Mutations in a minibinder against a nucleotidyltransferase

The target was a nucleotidyltransferase from Betaproteobacteria.

Target sequence: MVDEDESQSQTRAATLDDLRTLIRALNERNAPYLLIGGYALAAHGYVRATTDIDILVLGEPSAAANVISALMILPDQAAKDIDPAWFSEGENIRVNDAITIDVMFNAAGQTYETLLPYAEVVMLGDLPVHTVNLQGLLLTKQTVREKDQIDRRVLERAIEIAEAGAITQDRPRASQPTRHRKDHGNER

Starting minibinder: MRRRLFRSRFLSAEELRLIELMREYLEENGGFAIYEDGEFYLYDDDGNRFSERELEEFERWLRRQQ

Structure prediction before any mutation:
Amino acid sequence: MVDEDESQSQTRAATLDDLRTLIRALNERNAPYLLIGGYALAAHGYVRATTDIDILVLGEPSAAANVISALMILPDQAAKDIDPAWFSEGENIRVNDAITIDVMFNAAGQTYETLLPYAEVVMLGDLPVHTVNLQGLLLTKQTVREKDQIDRRVLERAIEIAEAGAITQDRPRASQPTRHRKDHGNER
Amino acid sequence: MRRRLFRSRFLSAEELRLIELMREYLEENGGFAIYEDGEFYLYDDDGNRFSERELEEFERWLRRQQ
């Protein structure tokens, strides 16, 4: 008797280890990607429930081989069915492997190219992650969905804090106990 | 001082482990966390800060994960 539901062989929620494995594969192949979505938020210190890994990729067939070959490391090799020509068609691709990867060409009107001015590398341990800064993430959160509304509020606050820190040149926690700090580094 | 959050482009191994544990907790229990000035602050889905009781529950859960 078959005791497995067909739905059980589908997908599970991605983990941070899944993210590391995918990002490493993308980096090794020089794939043109930017991490966005819930895991990009986490890399910037905003942690919430998320189940998928979202990557925004260059919408050209020339990028397809590198992206597809990275996705092929996943257990079900679902990416084998991706046609490289789809990369120029602009429709996001949902890859349902052991985990779900959304290969995106558009996020709330933003593309890989429009987000490049916001590109940033964040280190997860020793792993460089190509993602976007807080302003870039905010641009990808312009939908009417309730989760995006919450994310926008959080991102706007984080941007204000970052801008205030750059202007005042304060260190977050270090400046509190810095009453006795060397006078040569002034506080505000 | 710069005050990019912890965007000195680096998350330590300890921070990564905490992030993964918080994601697991929040996935089951709702809410979100924000890293600010070197600390994580937890909020419910309505944006209210976790109470002392909610934080104690989270901390008890964390201890069970070790």

Every statement about binding rests on a prediction of the interface, so structures and outcomes alike were computed rather than measured.

The first trial changed binder Phe6 to Gln and Arg9 to Asp, and the predicted effect was negative. In the starting design, these loop residues both met the target: Phe6 lay against its His44 and Gly45, and Arg9 shared a backbone hydrogen bond with its Met123. The variant could not be placed reliably. Either the lost ring or the reversed charge may have been responsible, and the starting design remained the baseline.

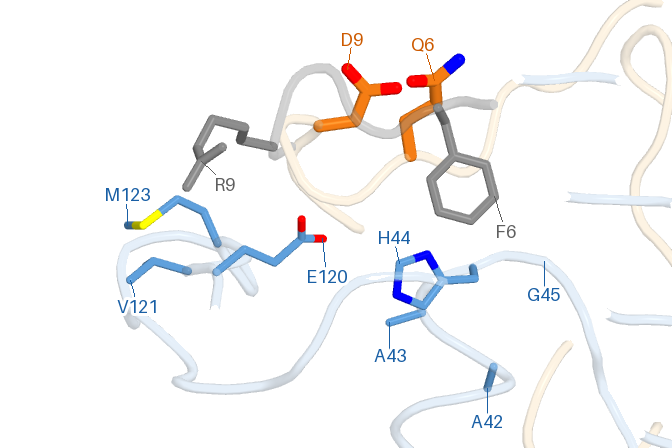
Binder Phe6 to Gln and Arg9 to Asp beside target His44, Gly45 and Met123, with old side chains gray, new ones orange and target residues blue. These views use one predicted model apiece and draw its polar contacts as dashes; some don't hold up in repeat predictions, and the text doesn't count them.

The second trial, Phe32 to Tyr in the binder's first strand, was predicted to strengthen binding. Phenylalanine had rested on target Tyr46 and Arg48; tyrosine kept both partners and also reached target Val154. The added hydroxyl may suit a site that combines an aromatic surface with a charged group, although no hydrogen bond was identified. Tyr32 entered the baseline.

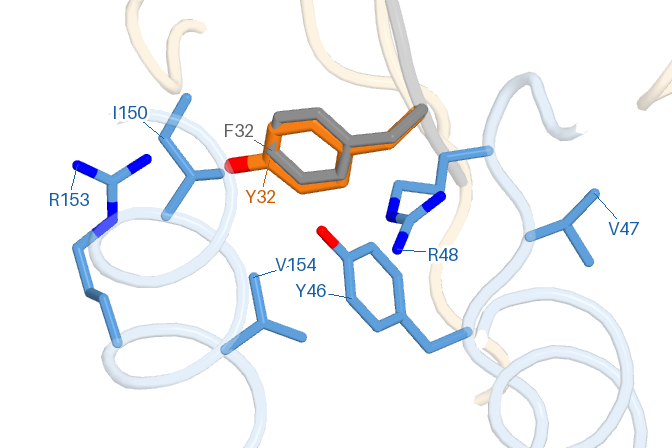
Binder Phe32 to Tyr among target Tyr46, Arg48 and Val154.

In the third trial, binder Tyr32 was changed to Ile, and predicted affinity decreased sharply. Where tyrosine had engaged target Tyr46, Arg48 and Val154, the isoleucine variant had no dependable binding mode. Isoleucine is hydrophobic and well suited to strands, so the result suggests that this site favors a flat ring in particular. Tyr32 was retained.

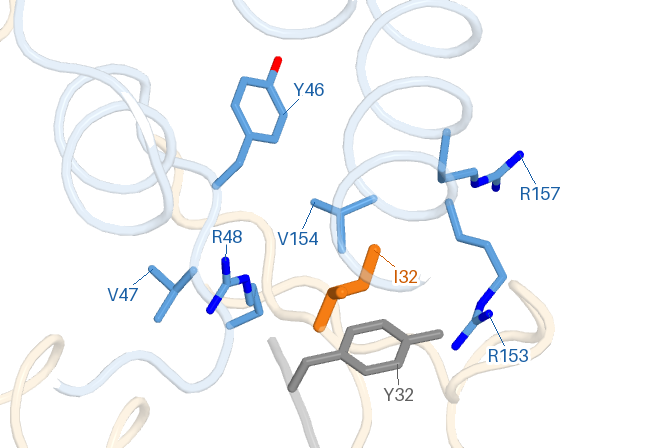
Binder Tyr32 to Ile, with target Tyr46, Arg48 and Val154.

The fourth trial changed Glu36 to Ile in the same binder strand and ranked far lower than the baseline. The glutamate had only grazed target Ile161, and the variant's position on the target was uncertain. So faint a contact did not explain so large a loss. The mutation was discarded.

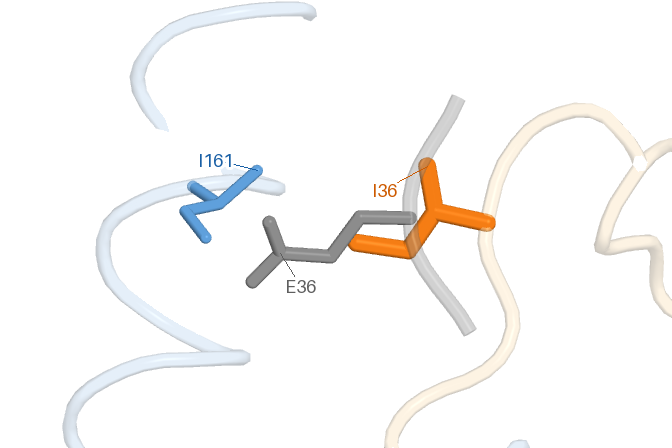
Binder Glu36 to Ile near target Ile161, with the variant laid onto the earlier design's pose.

Asp45 to Arg, in a binder loop, was predicted to be neutral in the fifth trial. The aspartate had brushed target Arg153, whereas the arginine found no lasting partner and the binder shifted. Tolerance of a charge reversal was consistent with a position at the margin of the interface. The baseline kept Asp45.

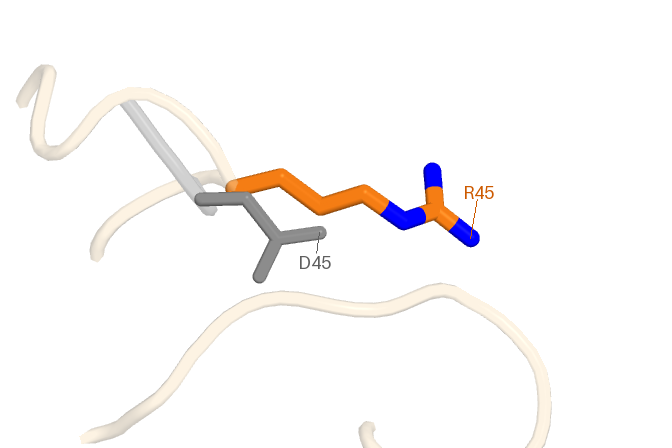
Binder Asp45 to Arg, with no target residue close enough to be drawn.

The sixth trial combined binder Arg9 to Lys with Leu26 to Phe, and predicted affinity increased greatly. Leu26, in the first helix, had contacted only target Val47, while phenylalanine spread across Val47, Arg48 and Ala49 of that target loop. Lys9 made no stable contact, giving up the backbone hydrogen bond to target Met123. Elsewhere, binder Leu5 and Phe6 gained target Ile161 and Ala158, respectively, while binder Leu16 lost target Leu16 and binder Tyr32 lost target Val154. Broader coverage of the loop by the ring was a plausible cause, but the mutations were not tested separately. Both were carried forward.

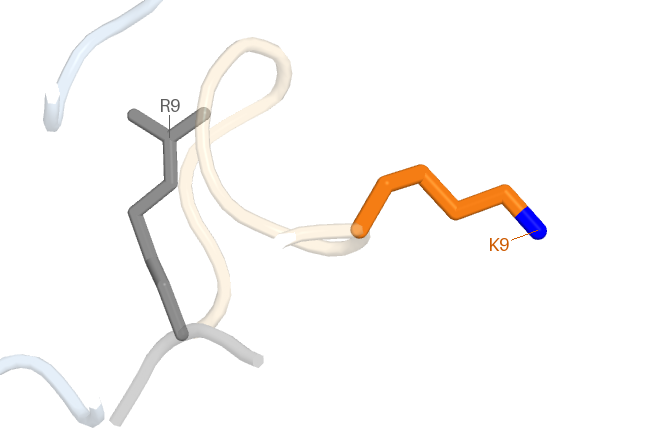
Binder Arg9 to Lys, with the old binder laid onto the new pose and no target residue close enough to be drawn.

In the seventh trial, returning binder Phe26 to Leu and Tyr32 to Phe was predicted to be strongly deleterious. Position 26 drew back from target Arg48 and Ala49, holding only Val47. Position 32 kept target Arg48 but exchanged Tyr46 for Val154. Reduced coverage of the target loop may account for the loss, though the share of each mutation was unresolved. Lys9 was still present and evidently could not compensate. The baseline was unchanged.

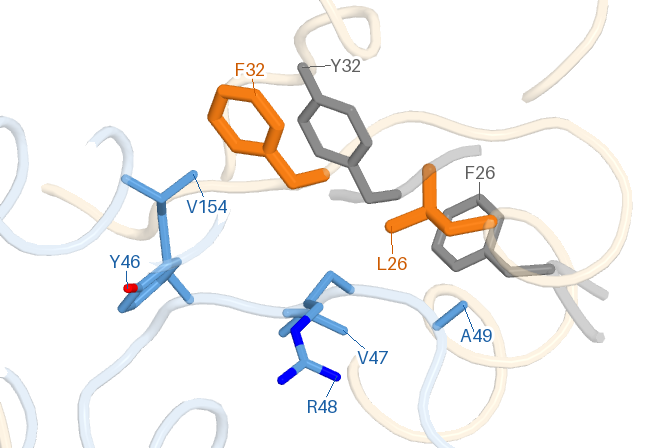
Binder Phe26 to Leu and Tyr32 to Phe along target Tyr46, Val47, Arg48 and Ala49.

The eighth trial paired binder Tyr32 to Ile with Ala33 to Glu and ranked much lower. In the baseline, Tyr32 lay on target Tyr46 and Arg48, and the backbone of Ala33 was hydrogen bonded to that of target Val47. No reliable complex emerged for the variant. Because Ile32 alone had caused a large predicted loss earlier, this result said little about Glu33. Neither was kept.

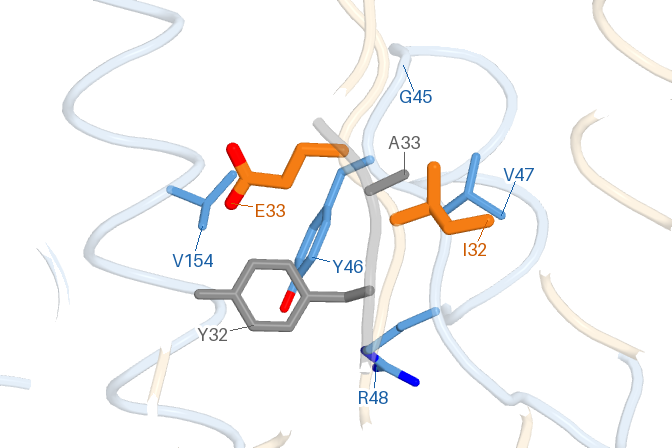
Binder Tyr32 to Ile and Ala33 to Glu near target Tyr46, Val47 and Arg48, with the variant laid onto the earlier design's pose.

The ninth trial changed binder Phe10 to Lys and Arg23 to Met, with a positive predicted effect. Arg23, in the first helix, had packed against target Tyr39 and Thr50 and formed hydrogen bonds to Tyr39 and the backbones of target Ala14 and Thr50. Methionine preserved the packing without those bonds. In the binder's loop, Phe10 had skimmed target Met123 and Gly125, and Lys10 had no persistent partner. The binder moved, its Tyr32 regaining target Val154 as its Leu5 and Phe40 left target Ile161 and Val47. Arginine's hydrogen bonds may not have repaid the cost of removing its charge from water, although placing lysine at a little-engaged site could also have helped. Both mutations joined the baseline.

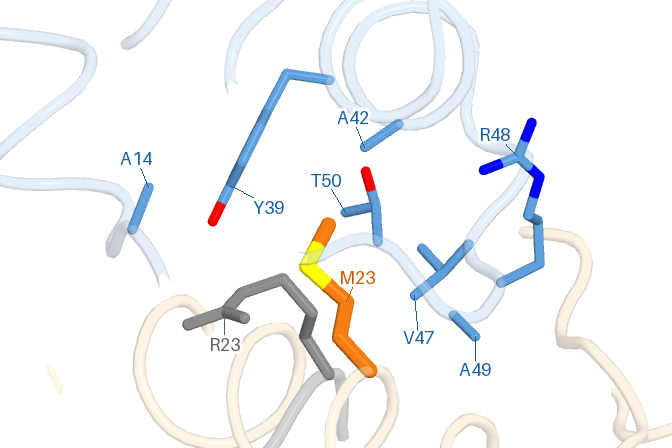
Binder Arg23 to Met, with target Ala14, Tyr39 and Thr50.

Binder Tyr32 to Trp, the tenth trial, was predicted to weaken binding. Tyrosine in this baseline touched target Tyr46, Arg48, Ile150 and Val154. Tryptophan kept all but Ile150, and the binder's placement changed. Taken with the phenylalanine and isoleucine variants, this suggested a preference for the shape and polarity of tyrosine over sheer aromatic area. Tyr32 stayed.

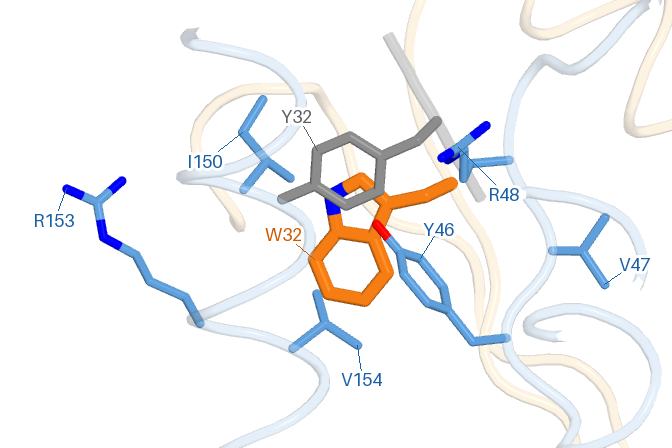
Binder Tyr32 to Trp among target Tyr46, Arg48, Ile150 and Val154.

The eleventh trial changed Met23 to Thr and Glu27 to Met in the binder's first helix, leaving predicted affinity about the same. The short threonine traded packing on target Tyr39 and Thr50 for glancing contacts along the loop from Val47 through Thr50. Met27 kept the glutamate's contact with target Ala49 and added target Ala13. As the binder shifted, its Lys9 gained a salt bridge to target Glu120 and contact with Val122, and its Leu11 met target Ala43. Gains and losses may have cancelled, and neither mutation was adopted.

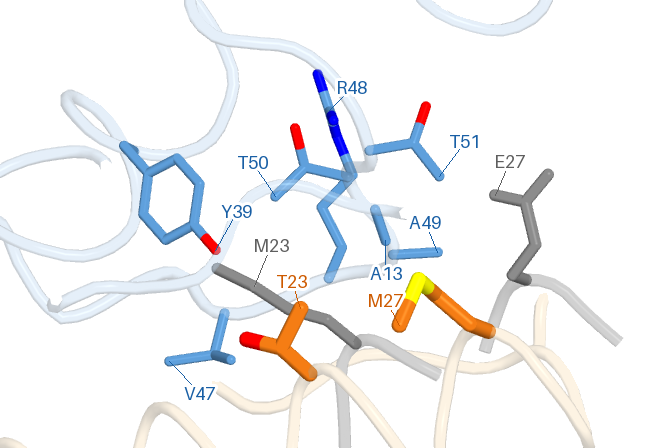
Binder Met23 to Thr and Glu27 to Met near target Ala13, Tyr39, Ala49 and Thr50.

In the twelfth trial, binder Met22 to Phe ranked about level with the baseline. This helix residue had rested against target Val47, which the ring only brushed in the repositioned complex. A larger side chain thus brought no extra packing here, and Met22 remained.

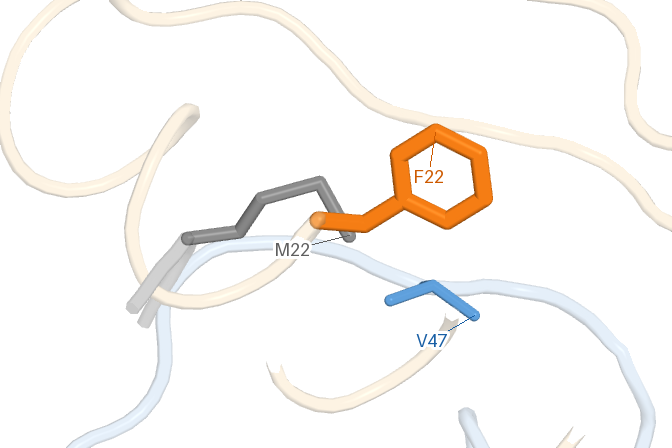
Binder Met22 to Phe beside target Val47.

The thirteenth trial, Ala13 to Glu with Glu27 to Ala in the binder's first helix, was predicted to be beneficial. Ala13 had lacked a regular partner, whereas Glu13 formed a salt bridge with Arg20 in a target helix. Ala27 retained only a trace of the earlier contact with target Ala49. The binder resettled, bringing its Leu11 onto target Ala43 and its Phe40 onto target Val47, while its Phe26 left target Arg48. The new charge pair offered a likely explanation, but its effect could not be separated from the removal of Glu27. This variant became the baseline.

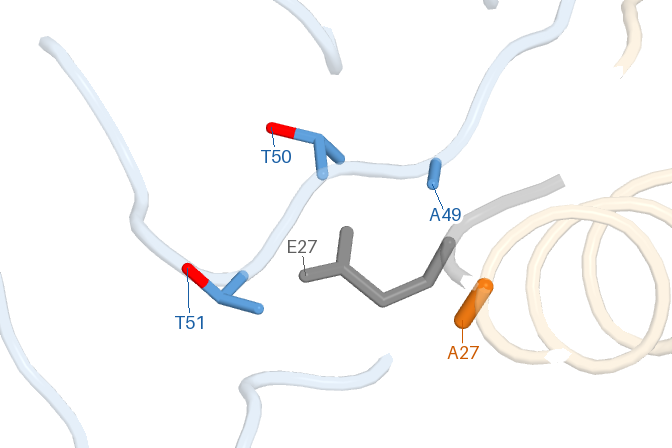
Binder Glu27 to Ala near target Ala49, Thr50 and Thr51.

Binder Ile19 to Leu and Phe40 to Tyr had essentially no predicted effect in the fourteenth trial. Both positions stayed on target Val47. In the helix, position 19 exchanged target Leu16 for Ala42, and in the second strand, position 40 added target Gly45. With the accompanying shift, binder Leu16 gained target Arg20, but binder Leu11 and Met23 lost target Ala43 and Thr50. These conservative mutations appeared merely to redistribute the packing and were not retained.

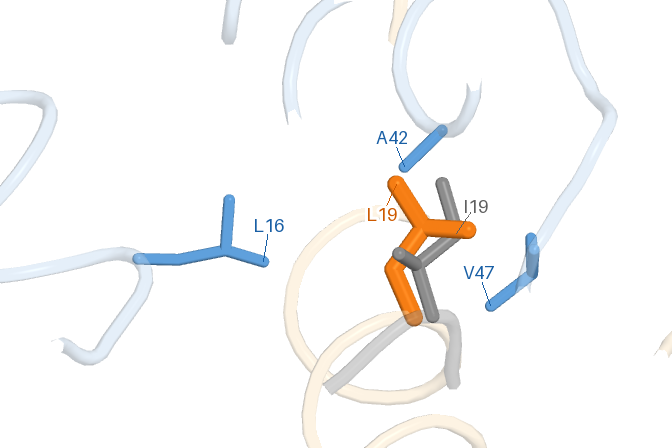
Binder Ile19 to Leu among target Leu16, Ala42 and Val47.

The fifteenth trial changed binder Lys9 to Thr and Tyr35 to Phe and was predicted to be neutral. In this baseline, Lys9 lay against target Glu120 and made the backbone hydrogen bond to target Met123; threonine kept only the bond. Despite some movement of the binder, Phe35 preserved both the packing and the backbone hydrogen bond of Tyr35 with target Gly45. The hydroxyl therefore seemed dispensable at this strand position. The baseline stood.

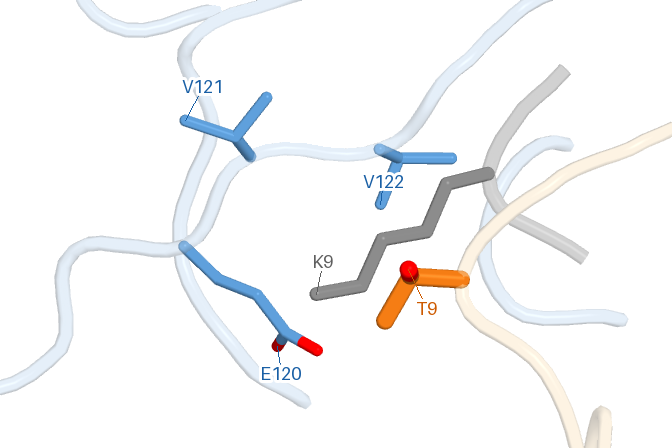
Binder Lys9 to Thr beside target Glu120, Val121 and Val122.

In the sixteenth trial, binder Lys9 to Val and Glu20 to Ser left the ranking about unchanged. Valine also lost target Glu120 while keeping the backbone bond to the target strand at Met123. Glu20, in the binder helix, had contacted target Thr15 and Leu16 and hydrogen bonded to the latter's backbone; serine scarcely reached that leucine in the shifted complex. The lost interactions apparently contributed little on balance. Neither mutation was carried forward.

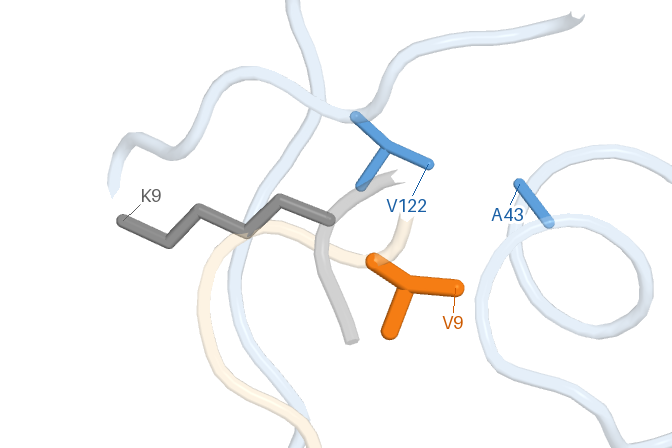
Binder Lys9 to Val near target Ala43 and Val122, with the old binder laid onto the new pose.

The best design came from the thirteenth trial and ranked far higher than the start, with a confidently predicted interface. It carried Arg9 to Lys, Phe10 to Lys, Ala13 to Glu, Arg23 to Met, Leu26 to Phe, Glu27 to Ala and Phe32 to Tyr.

Final minibinder: MRRRLFRSKKLSEEELRLIELMMEYFAENGGYAIYEDGEFYLYDDDGNRFSERELEEFERWLRRQQ

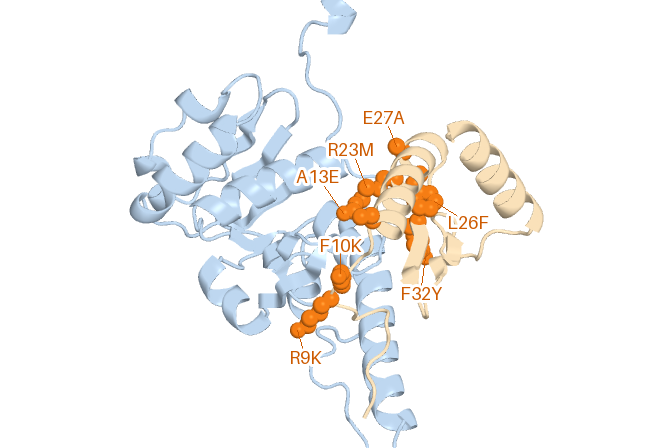
The whole final complex, with the target pale blue, the binder pale orange and side chains that differ from the start as orange spheres.

The predictions favored a binder that enclosed the target loop from Gly45 through Thr50. Binder strand positions 33 and 35 paired with its backbone, while hydrophobic side chains at 19, 22, 23, 26 and 40 surrounded target Val47. The clearest preference was for tyrosine at binder position 32, against target Tyr46, Arg48 and Val154. Also favored, though only within paired mutations, were an aromatic ring at 26, an uncharged methionine at 23 near target Tyr39, and an acid at 13 facing target Arg20. Binder positions 9 and 11 added backbone bonds around target Met123, with lysine, threonine or valine tolerated at 9.

The predictions argued against isoleucine or tryptophan at binder position 32, isoleucine at 36, the joint return to Leu26 and Phe32, and the combination of Gln6 with Asp9.